# Reshaping a nanobody against a response regulator domain

A methionine sits on a helix of this target, with acidic side chains on one side of it and an isoleucine and a valine on the other. The protein is a response regulatory domain-containing protein from an unclassified member of the Acidobacteriota, and the binder is a nanobody. All structures and binding effects here are computed, and only experiments could confirm them.

Target sequence: MASAPVVAIFNTNDDVVEMLRIVIEQVGLVAVSGHIDKIRRGEMSLRDFVEEHDPQVIIYDLVPPYDRGWRFLDHLRHAPGMAGRKFIITSTNAQRVREIIGDTAQVYEIVGKPYDINQLAEVVRRAAGGGSDLPDNARRV

Starting nanobody: QVQLQESGGGLVQAGGSLRLSCAASGNTFSEKPMGWYRQAPGKEREFVAAISSQGLTIYADSVKGRFTISRDNAKNTVYLQMNSLKPEDTAVYYCASGDREYWGQGTQVTVSS

Modelled complex:
């Protein structure tokens, strides 16, 4: 079985999810989606999701309140099975998110909205493409 | 239940143009992304273009600048304007819902050199 890298999309807007899925697939990746609120409420198991899909890259839409949202995401990043997976955060207030995170090297990339969906797909492709990726906190979108 | 019907295919000389239409029925067309795909003989189906419910468009690199996707929500119709056609564009063109659950039957486009 071909093992194209898997990208998980955590967003509540179905139109965004469907368009992201198309562009992610166009760069040779497999896209899956999850409902982060269902995981937060315990209605969907993160462990089962990760075991089923094995995502290498996770696109996570971070909404206000940003400090609580980051705390939850940071908890997810450290859950069993999550080591080595790359997180790309989308937010309408990327500057505030960077301030809350502090050490932005903890995540692969932070992308402000509005974004060019094709440019986001290329960030995702690089994140899925391997260990020579050199992100830093000044990396542009 | 969604039904999609393509039309507008045909034979055209290289450099020419065609406009494909995709009529949708039985769904909430205006709330969903829609897309065009194509399949040449002996090849896998490939993405051509998509349009979001709010008019955001994406294109495969091979057609960017030559093809334009649009939608008319009053008519529940998606269009693909194909300009500067090349023999490599020869394929059956399919309309699909954005989640690709529903597909049309396809319309043949043949570009002669």
């Amino acid at each position: 079985m071909a093992s194209a890298p898997v990208v998980a999309i955590f967003n509540t807007n179905d139109d965004v999810v469907e368009m992201l899925r198309i562009v992610i697939e166009q760069v040779g990746l497999v896209a899956v989606s999850g409902h982060i609120d269902k995981i937060r409420r315990g209605e969907m198991s993160l462990r089962d999701f990760v075991e089923e899909h094995d995502p290498q890259v996770i696109i996570y839409d971070l909404v206000p309140p940003y400090d609580r949202g980051w705390r939850f995401l940071d908890h997810l990043r450290h859950a069993p099975g999550m080591a080595g997976r790359k997180f790309i955060i989308t937010s309408t207030n990327a500057q505030r998110v960077r301030e809350i995170i502090g050490d932005t090297a903890q995540v692969y990339e932070i992308v402000g909205k509005p974004y060019d969906i094709n440019q986001l797909a290329e960030v995702v492709r690089r994140a899925a493409g391997g260990g020579s990726d050199l992100p830093d906190n000044a990396r542009r979108v | 239940q969604v039904q999609l019907q393509e039309s507008g295919g045909g034979l055209v000389q290289a450099g020419g143009s065609l406009r494909l239409s995709c009529a949708a029925s039985g769904n909430t067309f205006s709330e969903k992304p829609m897309g065009w795909y194509r399949q040449a003989p002996g090849k896998e189906r490939e993405f051509v273009a998509a349009i979001s419910s709010q008019g955001l468009t994406i294109y495969a690199d091979s057609v960017k600048g030559r093809f334009t996707i649009s939608r008319d929500n009053a008519k529940n119709t998606v269009y693909l304007q194909m300009n500067s056609l090349k023999p490599e564009d020869t394929a059956v063109y399919y309309c699909a819902s954005g989640d690709r659950e529903y597909w049309g039957q396809g319309t043949q486009v043949t570009v002669s050199s």

Numbering runs sequentially along each chain rather than following an antibody scheme. The methionine is target M19, in a helical stretch that also presents D14, D15, E18, R21, I22, V23, E25 and Q26. Nearby lie the target's Y115, in a loop, and I117 and N118, in another helix.

At the start, the binder's P33 (CDR1) and A50, S52 and I58 (CDR2) surround M19, while framework F47 rests on target I22 and Q26. Binder S53 hydrogen-bonds to D15, and R100 (CDR3) forms a salt bridge with E25. Every change is to the binder, and each variant is built on and compared with the reference, the best design up to that point.

## D99S

D99S versus the reference: stronger predicted binding. The CDR3 aspartate sits close to target E18, one negative charge beside another, whereas serine is neutral and only grazes the glutamate. Relief of that repulsion is a plausible reason, at least in these surroundings. This variant becomes the reference.

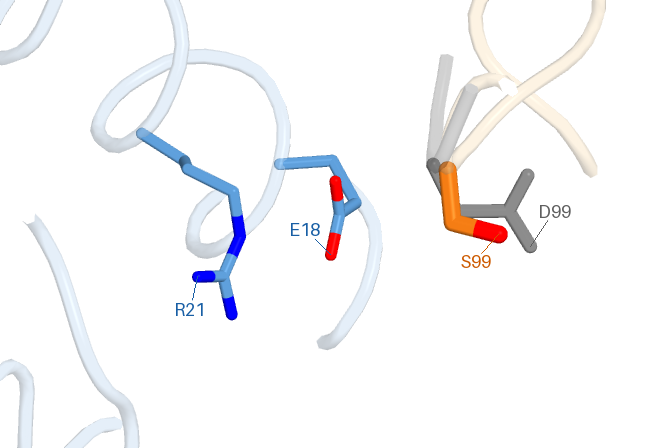
D99S near target E18 and R21, with the old side chain in gray, the new one in orange and the target's residues in blue. Here and below, any dashes link polar atoms that lie close in one sampled model; only those that persist from model to model count as bonds in the text.

## K32Q/S52Y/S53R

The way I see it, K32Q/S52Y/S53R is a large loss for predicted binding. The variant has no reliable pose, so I can only reason from the old contacts. Binder K32 brushes target D15, S52 lies against M19, and S53 hydrogen-bonds to D15. Replacing both serines with bulky residues may crowd the helix, but the three changes cannot be separated.

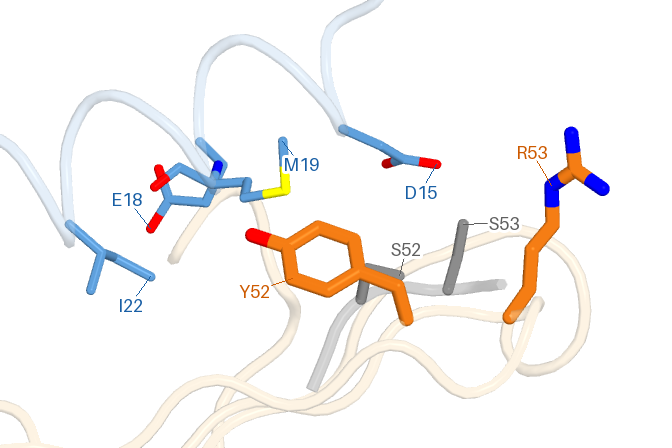
S52Y and S53R with target D15, E18, M19 and I22.

## S53K

All told, the S53K variant is expected to bind the target more weakly. Lysine keeps the backbone hydrogen bond to target D15 and leans on that residue, but the serine's side-chain bond disappears and no salt bridge replaces it. A short hydroxyl seems to suit this aspartate better than a long, flexible cation.

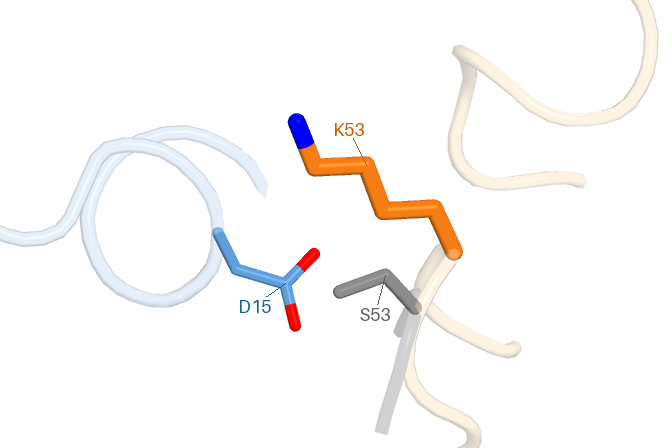
S53K beside target D15.

## K32R/L56Q

Consider K32R/L56Q, which improves modelled binding. Where lysine only skims target D15, arginine forms a salt bridge with E18. In CDR2, L56 packs against target M19 and I117; glutamine retains the I117 contact and hydrogen-bonds to the backbone of Y115 and I117. Binder T57 gains a backbone hydrogen bond to target N118, while A50 loses contact with M19.

Both new side chains find polar partners, so either could be responsible. The pair joins D99S in the reference.

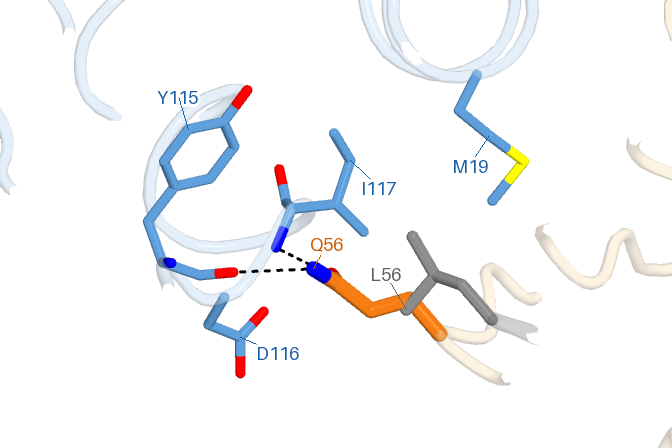
L56Q among target M19, Y115, D116 and I117.

## S53R/T57Q/I58E

After S53R/T57Q/I58E, the binder is predicted to hold the target far more loosely than the reference does, and it has no trustworthy placement. In the reference, S53 bonds to target D15, T57 bonds to N118, and I58 covers M19, I22 and V23. A carboxylate on that hydrophobic patch should be costly, though the arginine and glutamine may contribute too.

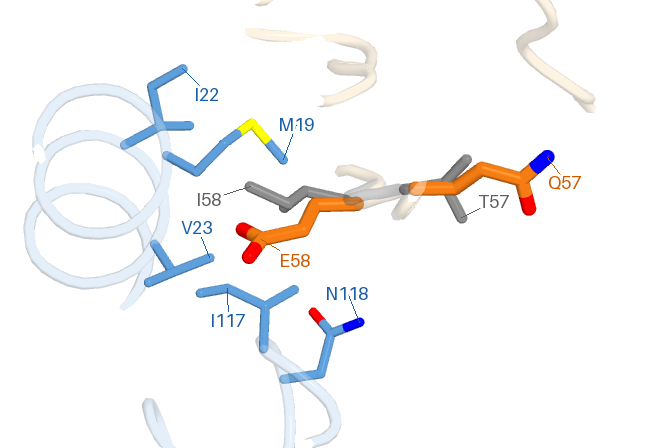
I58E and T57Q, laid onto the earlier design's pose, with target M19, I22, V23, I117 and N118.

## S99D

S99D versus the reference: equivalent in predicted binding. The restored aspartate again brings its charge near target E18, and now packs against it too. This qualifies the earlier result, because the benefit of serine evidently depends on context. Perhaps binder R32, now paired with E18, softens the repulsion. The reference keeps S99.

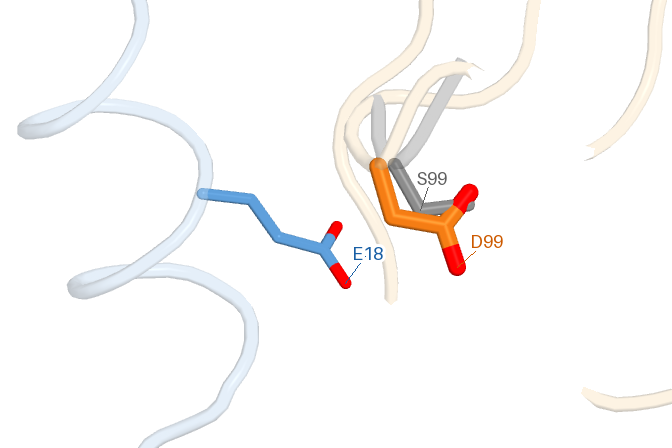
S99D next to target E18.

## P33L/R100I

To my eye, P33L/R100I is a loss for modelled binding. Proline packs on target D15, E18 and M19; leucine keeps the latter two, reaches I22 and makes a backbone hydrogen bond to D15. Isoleucine at 100, however, finds no lasting partner, so the E25 salt bridge goes, along with the arginine's uncomfortable proximity to target R21.

Binder Q56 also picks up M19 but loses its bond to I117, and T57 loses its bond to N118. The missing polar contacts may outweigh the extra packing.

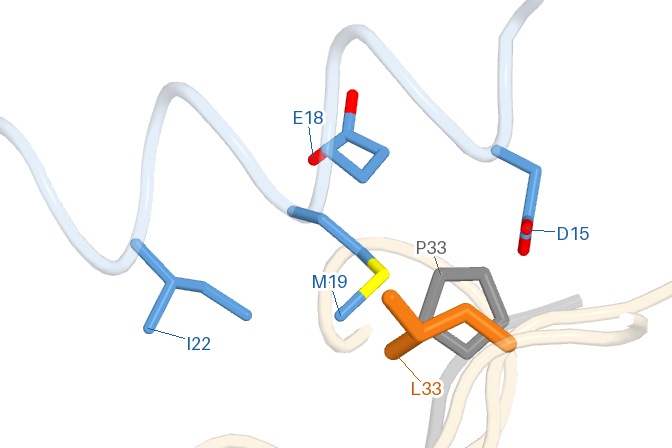
P33L against target D15, E18, M19 and I22.

## P33V/Q56R

Overall, the P33V/Q56R variant is computed to bind much more weakly. Valine still packs on target E18 and M19 but lets go of D15. Arginine at 56 gives up the glutamine's backbone bonds and I117 packing, and merely brushes target V16, M19 and Y115. Binder T57's bond to N118 goes too. I suspect the disruption around CDR2, though this pair cannot establish that.

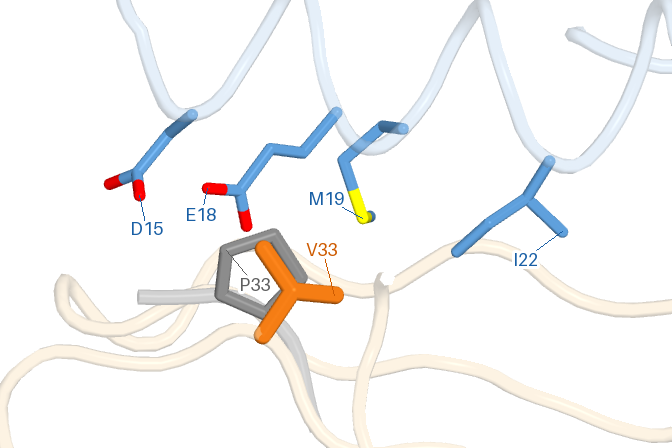
P33V with target D15, E18, M19 and I22.

## G98S/S99T/R100S

Take G98S/S99T/R100S, which worsens predicted binding. Binder positions 98 and 99 previously make only glancing contacts; now S98 hydrogen-bonds to target E18 and T99 packs on I22. Serine at 100 makes no persistent contact, and the new interactions apparently do not make up for the lost salt bridge with E25.

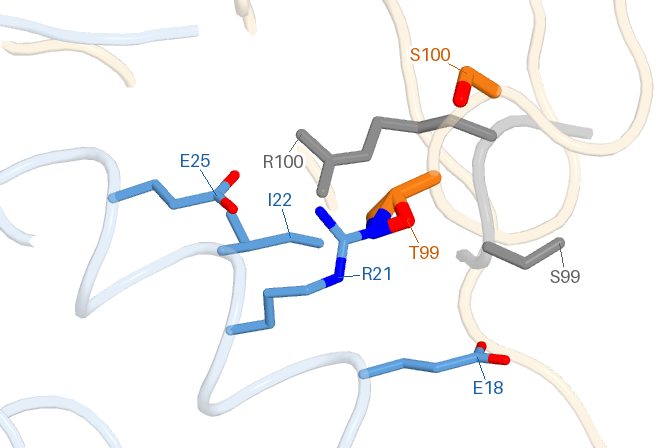
S99T and R100S near target E18, R21, I22 and E25.

## S52K

With S52K, the binder's modelled grip is far looser than the reference's. Lysine still touches target M19 and adds D15, but the surrounding interface shifts. Binder P33 leaves M19 and picks up D14, F47 leaves Q26, and Q56 loses its bond to Y115. New hydrogen bonds from binder Y37 and S99 to E18 do not rescue it. I read this as a long side chain forcing its way into a space that fits serine.

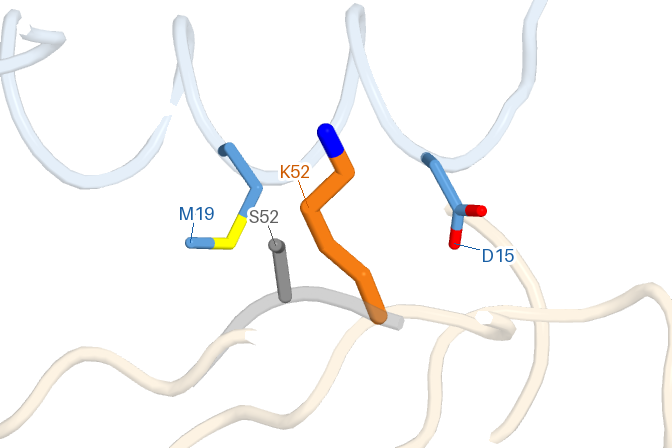
S52K beside target D15 and M19.

## S52L

S52L versus the reference: much weaker predicted binding. Leucine might seem a natural partner for target M19, yet the serine's contact gives way to a complex with no dependable pose. Since uncharged leucine and charged lysine both fare badly, size is the likelier problem.

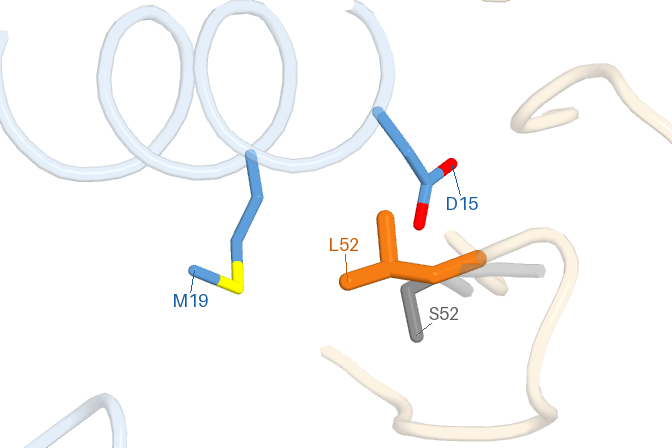
S52L with target D15 and M19.

## I51W/I58W

As I read it, I51W/I58W is a large loss for computed binding. In the reference, I51 hardly reaches target M19, while I58 sits on M19, I22 and V23. With tryptophans there, no convincing pose emerges. The rings may overfill the interface or disturb CDR2 itself, and I cannot tell which matters more.

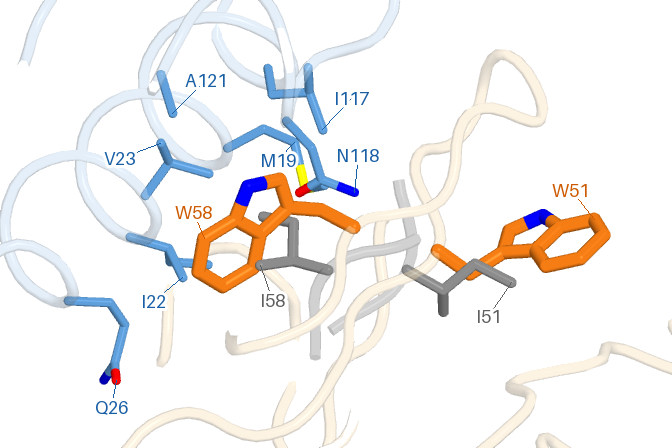
I58W and I51W with target M19, I22, V23, Q26, I117, N118 and A121.

## R100L

All told, the R100L variant is predicted to bind more weakly. Leucine has no stable contact with the target, so both the attraction to E25 and the repulsion from R21 vanish. This change isolates position 100 and suggests that the salt bridge is worth the nearby like charge, consistent with the isoleucine and serine variants.

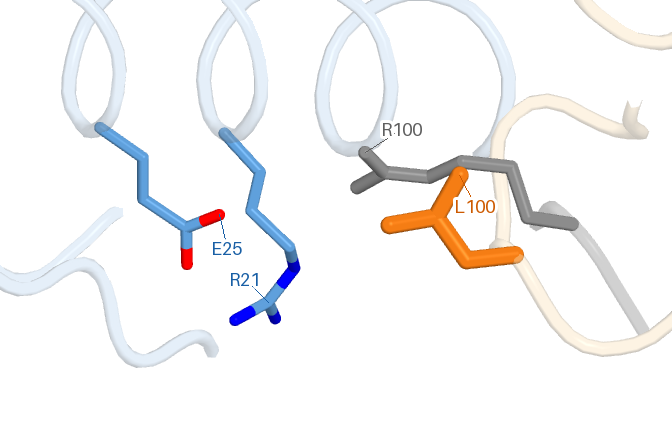
R100L near target R21 and E25.

## Q56R/T57P

Consider Q56R/T57P, which greatly worsens modelled binding. Arginine again abandons the glutamine's bonds to target Y115 and I117, and only grazes M19. Proline, which has no backbone NH and restricts the loop's shape, loses the threonine's bond to N118. Both variants carrying Q56R fare very poorly, which makes it suspect, although it never appears alone.

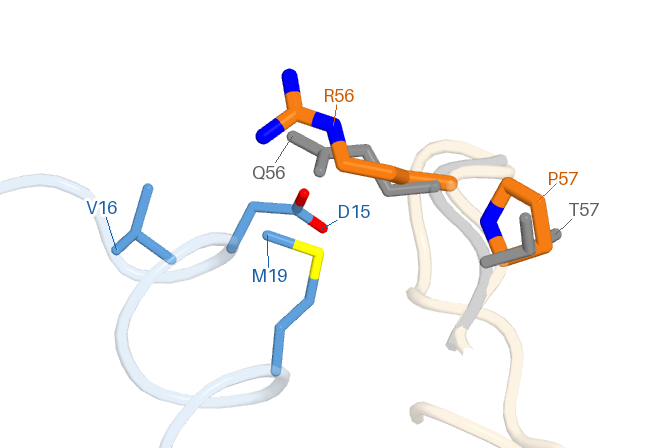
Q56R and T57P, with the old binder laid onto the new pose, near target D15, V16 and M19.

## E31K/P33V/S99F

After E31K/P33V/S99F, the binder is expected to hold on about as tightly as the reference does. Position 31 only skims target D15 with either charge. Valine preserves the proline's packing on D15, E18 and M19 and adds a backbone hydrogen bond to E18. Phenylalanine, unlike serine, spreads over R21, I22 and E25.

The added contacts bring no net gain, and the reference stands. Valine at 33 can evidently be tolerated, which points further toward Q56R in the earlier pair.

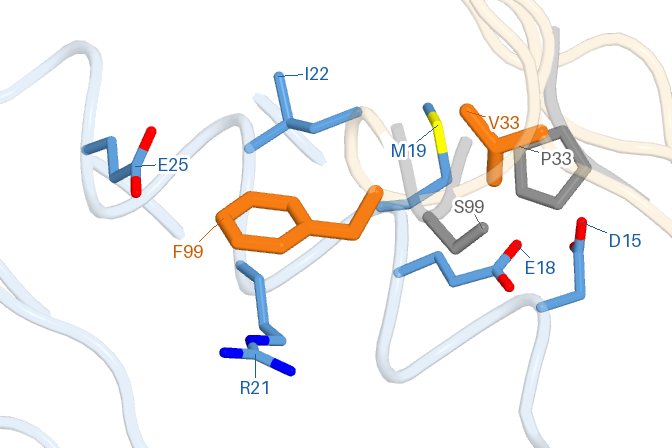
P33V and S99F along target D15, E18, M19, R21, I22 and E25.

## S52R/S99D

S52R/S99D versus the reference: far weaker in the prediction. Arginine keeps the contact with target M19 and gains a salt bridge with D15, and binder A50 returns to M19. However, Q56 and T57 lose their bonds to I117 and N118, and D99 again sits near E18. Because S99D alone is neutral on this reference, S52R is the likely cause: even a salt bridge seems not to pay for bulk here.

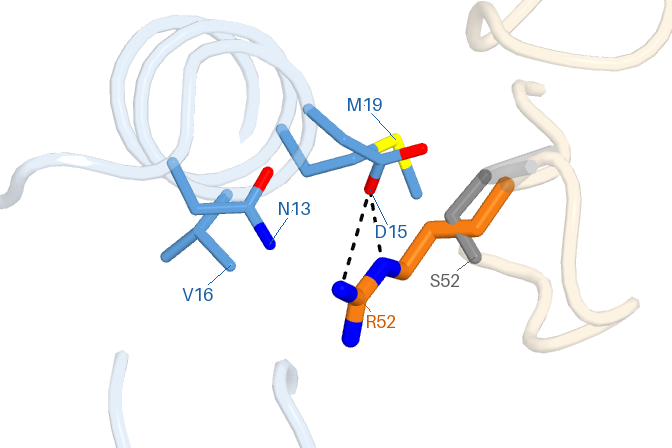
S52R among target N13, D15, V16 and M19.

## E31D/T57I/I58V

The way I see it, E31D/T57I/I58V is a gain for predicted binding. Aspartate at 31 brushes target D15, as glutamate does. Isoleucine at 57 loses the bond to N118 and lies only lightly against I117 and N118. Valine at 58 keeps V23 but gives up M19 and I22.

Binder R100 is no longer close to target R21, but that also happens in weaker variants, so the contacts do not explain the improvement. All three changes enter the reference.

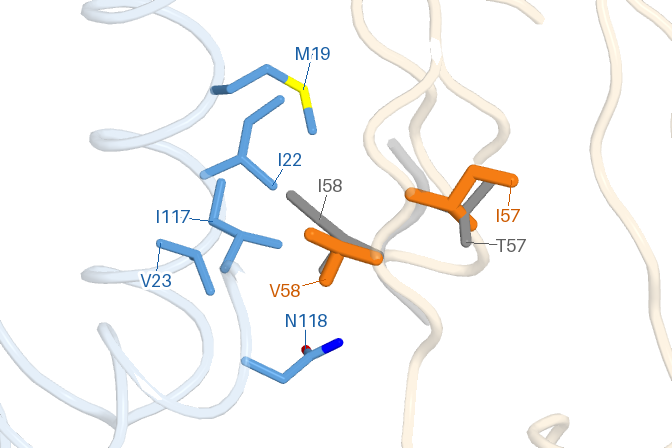
I58V and T57I with target M19, I22, V23, I117 and N118.

## What this target wants from a binder

The E31D/T57I/I58V variant is the best design overall. It carries E31D/K32R/L56Q/T57I/I58V/D99S relative to the start, and is predicted to bind far better, with a confidently modelled interface.

Final nanobody: QVQLQESGGGLVQAGGSLRLSCAASGNTFSDRPMGWYRQAPGKEREFVAAISSQGQIVYADSVKGRFTISRDNAKNTVYLQMNSLKPEDTAVYYCASGSREYWGQGTQVTVSS

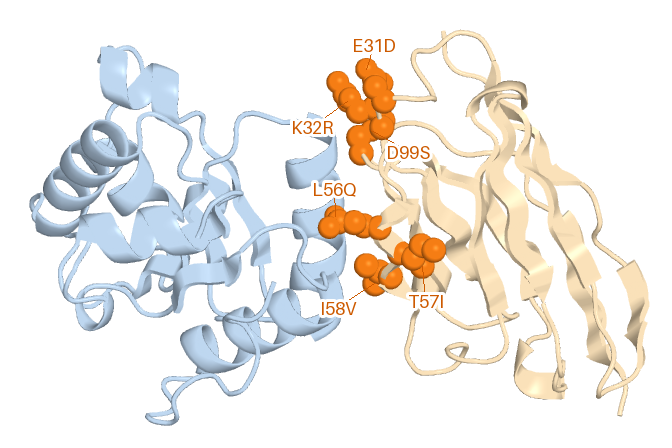
The final complex, with the target in pale blue, the binder in pale orange and the side chains that differ from the start as orange spheres.

The predictions favor compact side chains over the target's hydrophobic patch. Binder P33, A50 and S52 cover M19, A50 also reaches I22, and V58 sits on V23, with the larger F47 against I22 and Q26. Position 52 looks especially restrictive, since every larger residue tried there comes with a large predicted loss.

Around that patch, they favor polar partners for the target's acids: binder R32 pairing with D14 and E18, S53 hydrogen-bonding to D15, and R100 pairing with E25. Positions 31 and 99 appear more forgiving. Q56 is retained, but its backbone bonds are not among the final contacts, so I would not call them essential.

The models argue against bulk at 52, a long cation at 53 and the loss of arginine at 100. Less certainly, because these changes come only in combinations, they also disfavor arginine at 56 and a charged or very large residue at 58.